Single-residue variants of a minibinder against a cytoplasmic protein from Hyphomicrobiales

The target was a cytoplasmic protein from Hyphomicrobiales, or possibly one domain of it, with the sequence: MDIIYKEINEFTRQQEYRVSAARQNAALFLTCGIDLADAMAQRGEERKITIIRLGRLLERERLRGIRRHWSYDLNRHIALKQAYETLARNDASSC

The starting design was an 86-residue minibinder with the sequence: PSSPEEEERAAVAIFKQLQRLARVRISERKARKIVAWLRREGFDAAYLGNVLEMLRRASPRQRANQRRNFANFVDNAWANVPAEEQ

Predicted starting complex, target first:
């Protein structure tokens, strides 16, 4: 009984993580045309170019928010910030 | 806002207005945790106020999309709140 409940809880939590990750990837793709999974698989110069592009998009979105631009999108801003930080962190470790 | 506590209250108040306009129903506790996470990420009351104002100015057609986007945002934000805080 306890093992069954523990397995159900773990399965439910794993499903929640998968749904959240899919939503984040979809948000990034729909707002910026960037496939996060593809970006995470990139290596070397291609990956560095993607990190730079994400940084520029992130700064543009930040400025939109400060200026109350009609096109500012909080979901896009957060998705860009998280993608940029994730790629930059992993790039440092993949030297 | 003149203190961190006042800033938090302002952010929570604005977030509640966003919930009302977007017809998103979540517990007060969940909303406060999302706002706390947003503030740690650099999205203070001023940023949330900009989002609220843009939602208020949306055309009727744009508003349906924005309601869906805010609901998706709430789920994404909750997933980013540390598990020990959930």
């Amino acid at each position: 009984m306890d093992i069954i409940y523990k397995e159900i809880n773990e399965f439910t939590r794993q499903q929640e993580y998968r749904v959240s990750a899919a939503r984040q990837n979809a948000a990034l793709f729909l707002t910026c045309g960037i496939d996060l999974a593809d970006a995470m698989a990139q290596r070397g110069e291609e990956r560095k170019i993607t990190i730079i592009r994400l940084g520029r998009l992130l700064e543009r979105e930040r400025l939109r928010g400060i200026r109350r631009h009609w096109s500012y999108d909080l979901n896009r801003h957060i998705a860009l910030k998280q993608a940029y930080e994730t790629l930059a962190r992993n790039d440092a470790s993949s030297c | 806002p003149s203190s961190p506590e006042e800033e938090e209250r302002a952010a929570v108040a604005i977030f509640k207005q966003l919930q009302r306009l977007a017809r998103v129903r979540i517990s007060e506790r969940k909303a406060r945790k999302i706002v706390a996470w947003l503030r740690r990420e650099g999205f203070d009351a001023a940023y949330l106020g900009n989002v609220l104002e843009m939602l208020r100015r949306a055309s009727p057609r744009q508003r349906a999309n924005q309601r869906r986007n805010f609901a998706n945002f709430v789920d994404n934000a909750w997933a980013n709140v540390p598990a020990e805080e959930q």

All structures and outcomes described here rest on computed predictions, not on measurements.

The first mutant changed Asp75 to Gln in helix 4 of the binder, where the aspartate formed a salt bridge with target Arg23. Predicted binding was essentially unchanged, and the starting design was retained. The glutamine only grazed Arg23, and binder Asn80 lost its hydrogen bond to target Gln82. The salt bridge therefore appeared to contribute little.

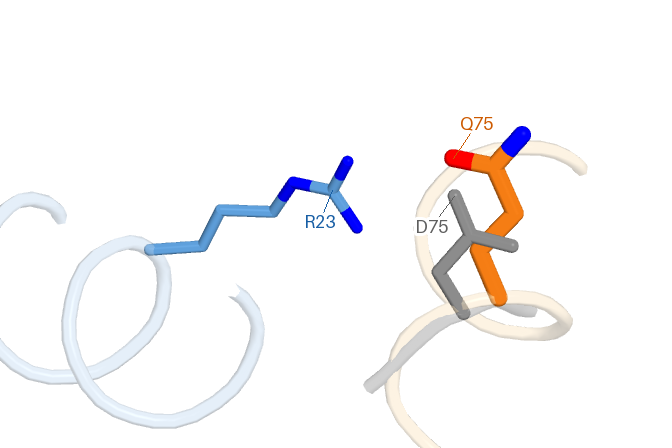
Binder Asp75 to Gln beside target Arg23, with the old side chain in gray, the new one in orange and the target in blue. The close-ups each come from a single predicted structure, whose polar contacts are dashed; a bond that most other predictions lack is treated as absent in the text.

In the loop before binder helix 3, Phe43 lay against target Leu74, His77, Ile78 and Lys81. Changing Phe43 to Trp left the modelled interaction about as strong as before, and the change was not kept. The indole covered the same helical patch and hydrogen-bonded to target Tyr72 and His77. Elsewhere, binder Tyr47 gained a hydrogen bond to the backbone of target Arg62, and binder Ala79 met target Ser20. The site seemed to accommodate a larger ring without benefiting from it.

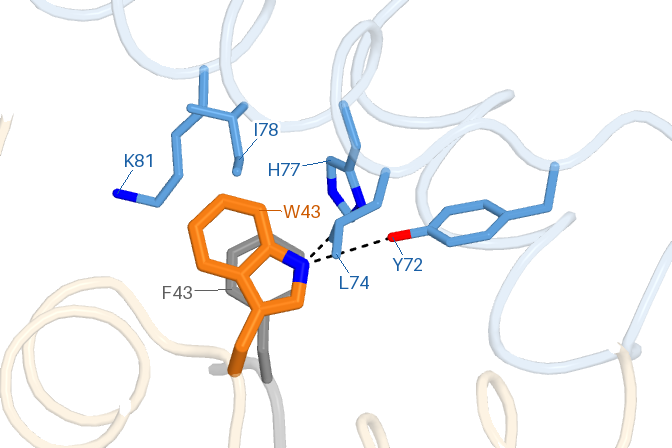
Phe43 to Trp, with target Tyr72, Leu74, His77, Ile78 and Lys81.

Phe43 to Gln replaced the same ring with a flexible amide. This was predicted to weaken binding, so phenylalanine stayed. The mutant could not be placed reliably on the target, but a polar amide would plausibly be a poor cover for target Leu74 and Ile78.

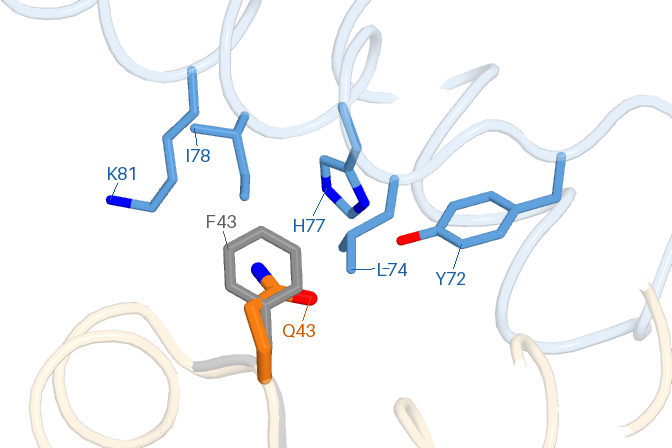
Phe43 to Gln, overlaid on the earlier design's pose, with target Tyr72, Leu74, His77, Ile78 and Lys81.

Asn80 to Ala, in binder helix 4, removed the amide that hydrogen-bonded to target Gln82. The result was a predicted loss, and the change was dropped. No dependable binding geometry emerged. Since alanine suits helices well, the missing polar side chain was a likelier cause than a disturbed helix, although the Gln75 mutant had lost the same bond without evident cost.

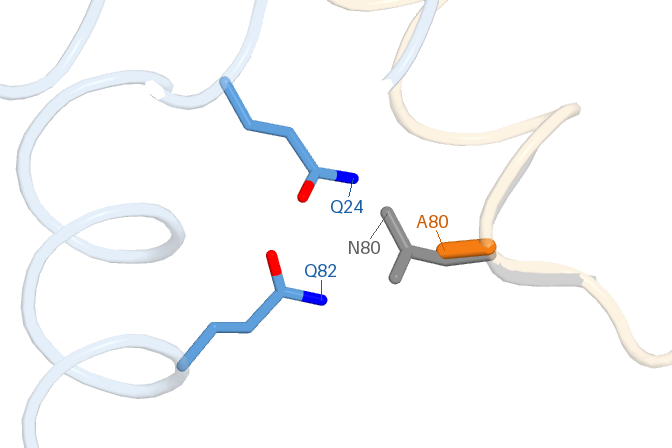
Asn80 to Ala, superimposed on the earlier design's pose, with target Gln24 and Gln82.

Asn80 to Gly removed the side chain facing target Gln82 altogether. This mutant was expected to be a weaker binder than the starting design and was set aside. Its position on the target was uncertain. Together with the alanine result, this suggested that the asparagine supplied something that very small residues could not.

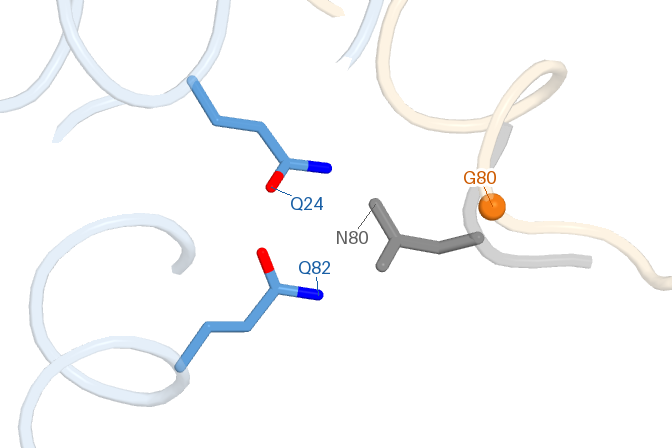
Asn80 to Gly, shown in the earlier design's pose near target Gln24 and Gln82.

Tyr47 to Trp altered a residue in binder helix 3 that made only glancing contact with target Arg62, Gly65, Ile66, Tyr72 and His77. The change was predicted to strengthen binding, and the mutant became the best design so far. Tryptophan settled against all of these residues and formed a hydrogen bond with Tyr72. Its broader ring probably filled a space that tyrosine had occupied loosely, while also offering an NH donor.

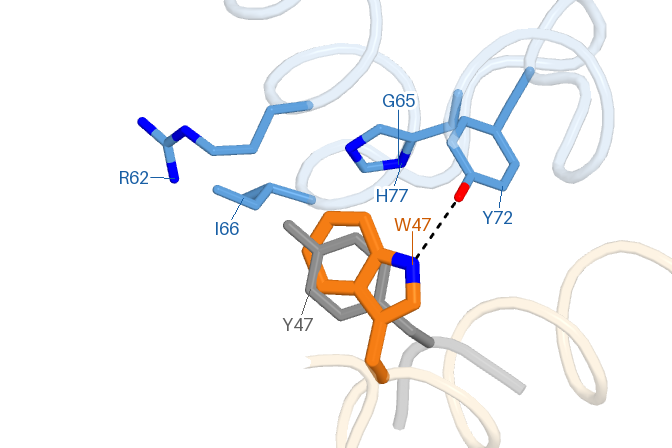
Tyr47 to Trp among target Arg62, Gly65, Ile66, Tyr72 and His77.

With Trp47 in place, Phe43 to Tyr added a hydroxyl to the binder ring resting on target Leu74, His77, Ile78 and Lys81. The modelled interaction became much weaker, and the change was rejected. There was no trustworthy model of the new contacts. The hydroxyl may have been crowded or buried without a partner, whereas the tryptophan tolerated earlier carries its polar group elsewhere on the ring. That mutant, however, had been made before Trp47 was introduced.

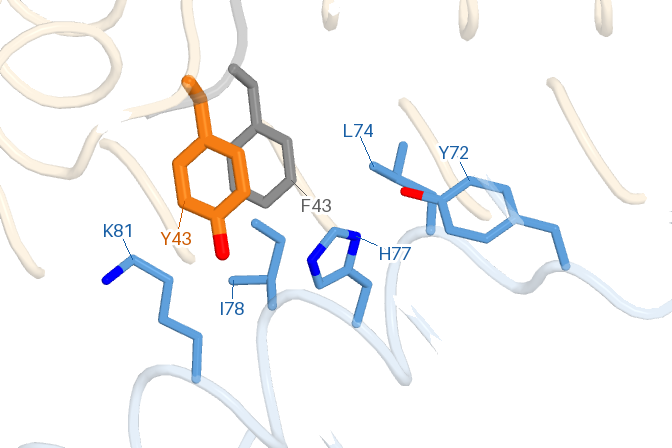
Phe43 to Tyr, with target Tyr72, Leu74, His77, Ile78 and Lys81.

Ala83 to Trp put a bulky ring in the binder's C-terminal loop, where alanine had no consistent contact with the target. Neither a gain nor a loss was predicted, and alanine was retained. The tryptophan reached target Arg13, but a contact made from a presumably mobile tail seemed to be worth little.

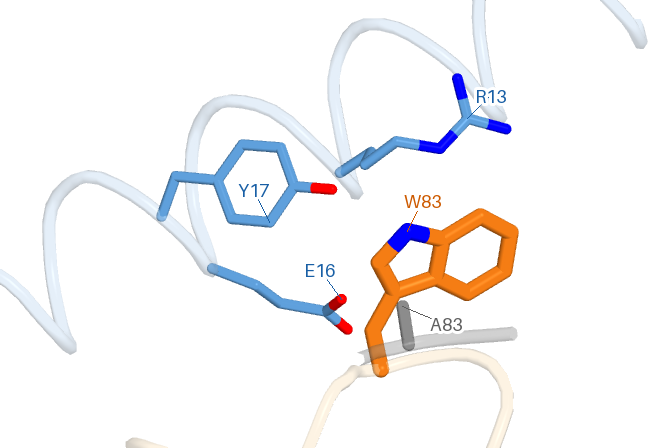
Ala83 to Trp near target Arg13, Glu16 and Tyr17.

Met54, in binder helix 3, lay against target Arg68 and Tyr72. Changing Met54 to Asp produced a large predicted loss, and the mutant was discarded. It had no well-defined placement on the target. Despite the nearby arginine, a short carboxylate probably could not replace nonpolar packing against this target loop, and it would be costly to strip of water.

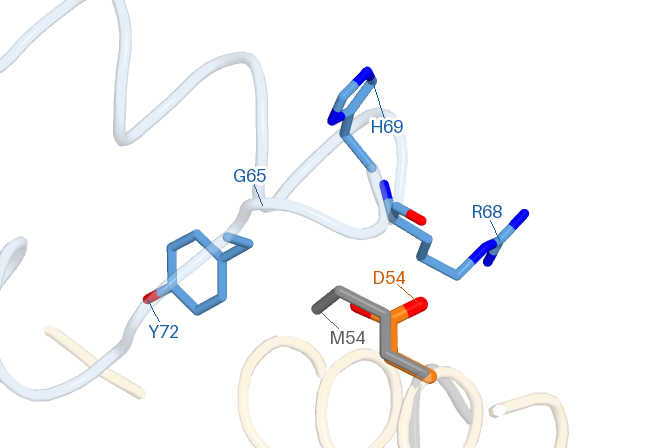
Met54 to Asp, overlaid on the earlier design's pose, with target Gly65, Arg68, His69 and Tyr72.

Val51 to Lys, in the same binder helix, replaced a residue that only brushed target Tyr72. The mutant was expected to be a far weaker binder than the best design so far, so valine stayed. The complex could not be modelled with confidence, and the light original contact did not explain so large an effect. A long, charged side chain may have had no room near target Tyr72 and Leu74.

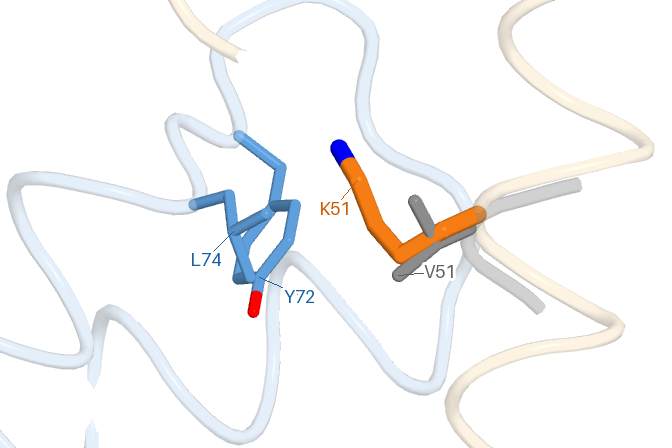
Val51 to Lys beside target Tyr72 and Leu74.

Asn50 to Asp turned an amide in binder helix 3, which rested against target Arg68, into a carboxylate of similar shape. This was predicted to weaken binding greatly and was not adopted. No reliable arrangement of the complex was obtained. In the starting design, Asn50 had hydrogen-bonded to the backbone of target Gly65, so the site may need a donor, which aspartate lacks, more than a charge complementary to arginine.

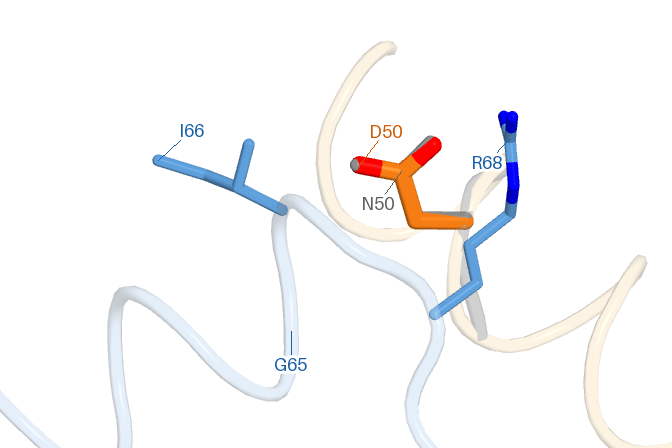
Asn50 to Asp, superimposed on the earlier design's pose, with target Gly65, Ile66 and Arg68.

Asn50 to Met exchanged the same neighbour of target Arg68 for a longer, nonpolar side chain. The modelled interaction got weaker, and asparagine was kept. Methionine lay against target Gly65 and Ile66 instead, and binder Val51 reached target Leu74. Meanwhile, binder Trp47 lost its packing against target Tyr72, and binder Glu53 parted from Arg68. Methionine, which also lacks a side-chain donor, apparently shifted how helix 3 sat on the target.

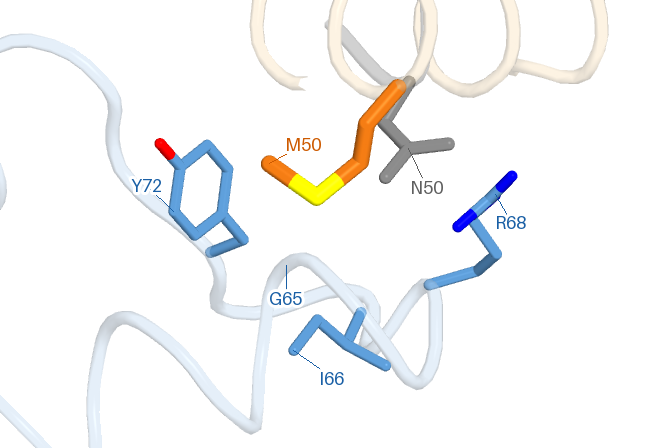
Asn50 to Met, with target Gly65, Ile66, Arg68 and Tyr72.

Glu53 to Val removed a negative charge from binder helix 3, where the glutamate leaned on target Arg68. Predicted binding stayed about level, and the change was not carried forward. Valine touched the same arginine, suggesting that this contact did not depend on charge.

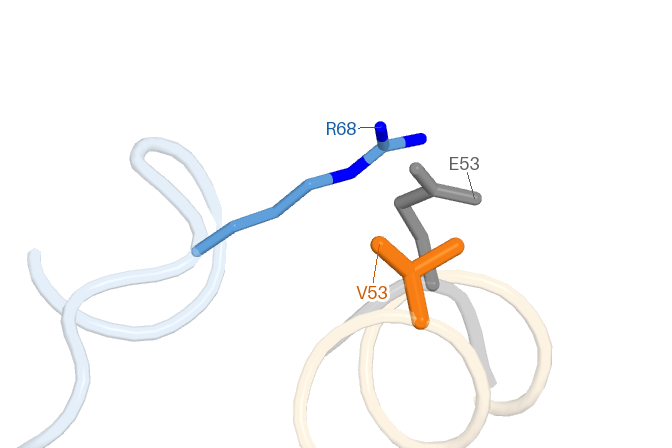
Glu53 to Val beside target Arg68.

Met54 to Ile placed a branched hydrophobic residue at the binder position facing target Arg68 and Tyr72. This gave a predicted gain, and the mutant, carrying both Trp47 and Ile54, became the best design so far. Isoleucine kept those contacts and added target His69 and Trp70, while binder Asn76 gained a hydrogen bond to target Asn75. A compact, less flexible nonpolar side chain probably fitted this target loop better than methionine did.

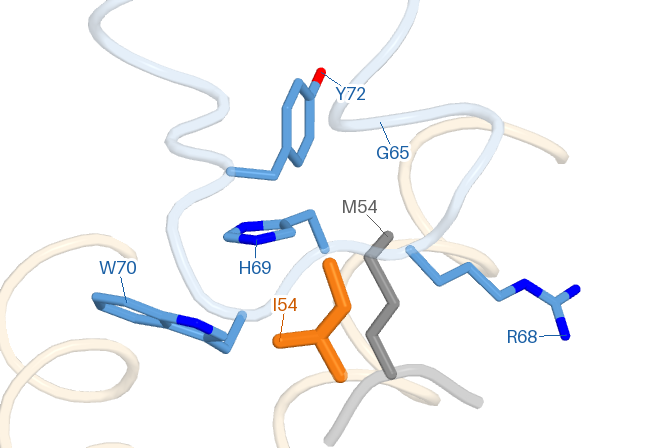
Met54 to Ile, with target Gly65, Arg68, His69, Trp70 and Tyr72.

On that background, Phe43 to Met substituted a flexible nonpolar chain for the binder ring covering target Leu74, His77, Ile78 and Lys81. The mutant was expected to be a weaker binder and was not retained. Methionine reached only Leu74 and His77. In addition, binder Ile54 lost contact with target His69 and Trp70, and binder Gln62 also separated from Trp70. Hydrophobicity alone seemed insufficient without the breadth of an aromatic ring.

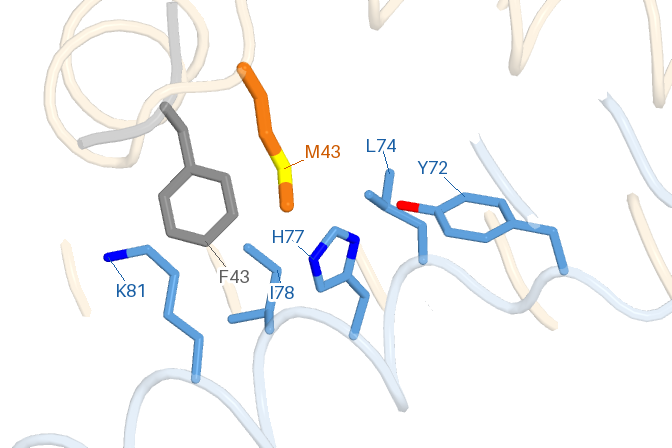
Phe43 to Met, with target Tyr72, Leu74, His77, Ile78 and Lys81.

Phe43 to Asn set a short amide in place of the ring on that same target patch. A large loss of binding was predicted, and phenylalanine again remained. The binding geometry was unresolved, but the result agreed with the glutamine mutant in suggesting that a small polar group could not stand in for the ring.

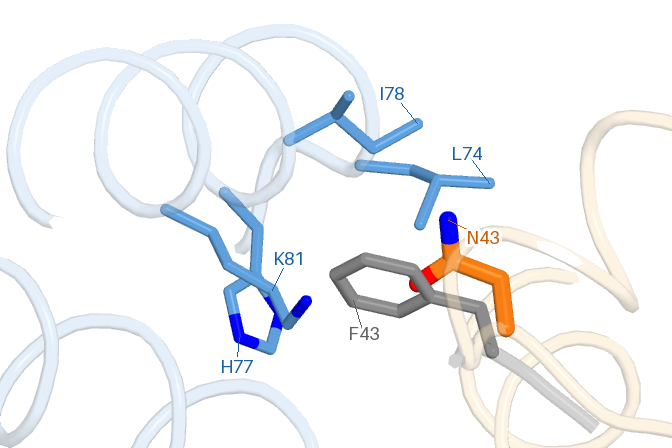
Phe43 to Asn, shown in the earlier design's pose with target Leu74, His77, Ile78 and Lys81.

Ile54 to Val trimmed a carbon from the binder side chain touching target Arg68, His69, Trp70 and Tyr72. The modelled interaction was of similar strength, and isoleucine was kept. Valine contacted only Arg68 and His69. Binder Asn50 and Val51 lost their packing against target Arg68 and Tyr72, respectively, and the hydrogen bond from binder Asn76 to target Asn75 disappeared. The advantage over methionine may thus have come from the branched shape shared by valine and isoleucine more than from any particular contact.

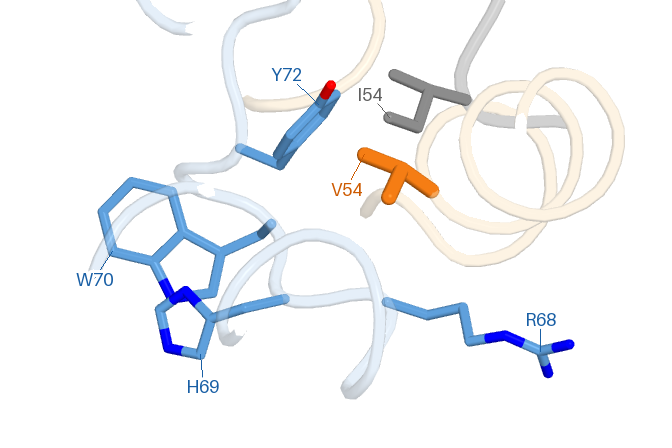
Ile54 to Val beside target Arg68, His69, Trp70 and Tyr72.

Phe73 to Ala removed a ring from binder helix 4 that had pressed against target Leu74, Asn75 and Ile78. The change was predicted to strengthen binding, making this the best design so far. Alanine still touched Leu74 and Asn75. Binder Asn69 gained a hydrogen bond to the backbone of target Tyr72, and binder Asn72 met target Asn75. Less favorably, binder Ile54 lost target Trp70, and binder Glu84 approached the like-charged target Glu16. The phenyl ring may have acted as a wedge, whose removal let helix 4 sit more snugly.

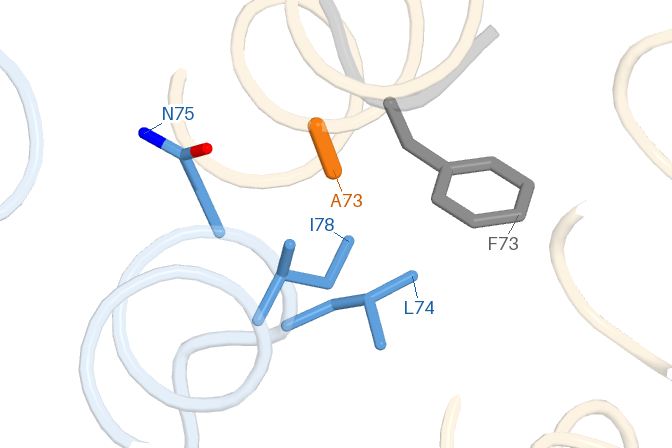
Phe73 to Ala, with target Leu74, Asn75 and Ile78.

Ala83 to Gly removed a methyl group in the binder's tail that by then rested on target Glu16. Binding was predicted to be much the same, and the change was not kept. Glycine made only marginal contact with Glu16, and binder Glu84 was no longer close to that residue. Lost packing and relieved repulsion may have cancelled, or both may have been unimportant.

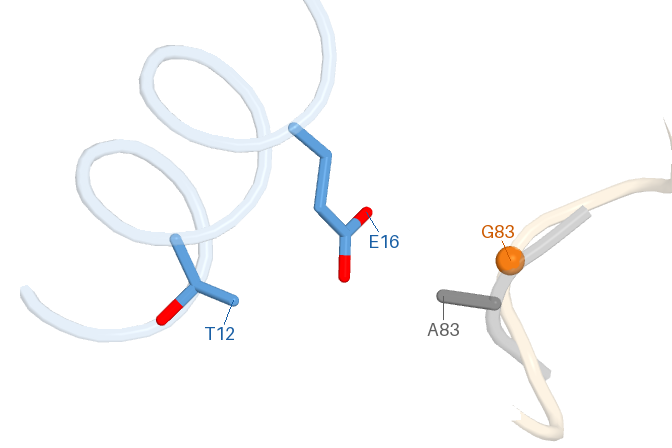
Ala83 to Gly near target Thr12 and Glu16.

The best design overall combined Tyr47 to Trp, Met54 to Ile and Phe73 to Ala. It was expected to be a far stronger binder than the starting design, and its interface was modelled with confidence. Its sequence was: PSSPEEEERAAVAIFKQLQRLARVRISERKARKIVAWLRREGFDAAWLGNVLEILRRASPRQRANQRRNFANAVDNAWANVPAEEQ

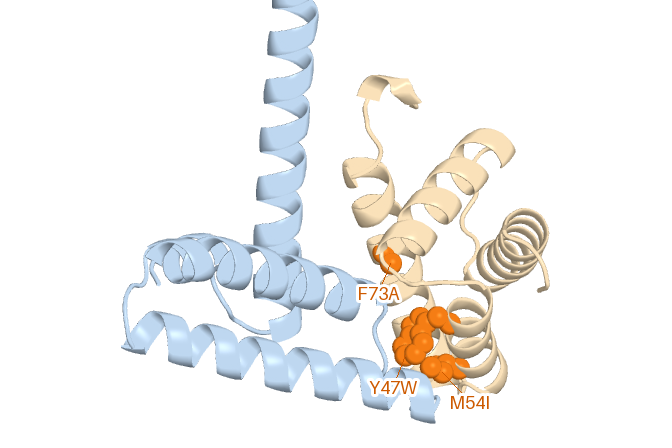
The whole final complex, with the target in pale blue, the binder in pale orange and the changed side chains Trp47, Ile54 and Ala73 as orange spheres.

Taken together, the predictions favored a binder that fitted closely around the target loop from Arg68 to Asp73 and the helices on either side. At binder position 43, facing target Leu74, His77, Ile78 and Lys81, they favored phenylalanine, with tryptophan comparable in the starting design. At position 47 they preferred tryptophan, which lay among target Arg62, Gly65, Ile66, Tyr72 and His77. Binder position 54 was best served by a branched hydrophobic residue, isoleucine or valine, and position 73 by alanine in place of a bulky ring. Asparagine was preferred at binder position 50, where it hydrogen-bonded to the target Gly65 backbone and Arg68 in the final model, and at position 80, opposite target Gln82.

The predictions disfavored tyrosine, methionine or an amide at binder position 43, methionine at 50, and alanine or glycine at 80. Each charge introduced on the target-facing side of binder helix 3, as Asp50, Lys51 or Asp54, brought a large predicted loss, even where an opposite charge lay nearby. The changes tried at binder positions 53, 75 and 83 made little difference. Across the series, predicted binding appeared to depend more on the shape and polarity of the central side chains than on simply adding contacts.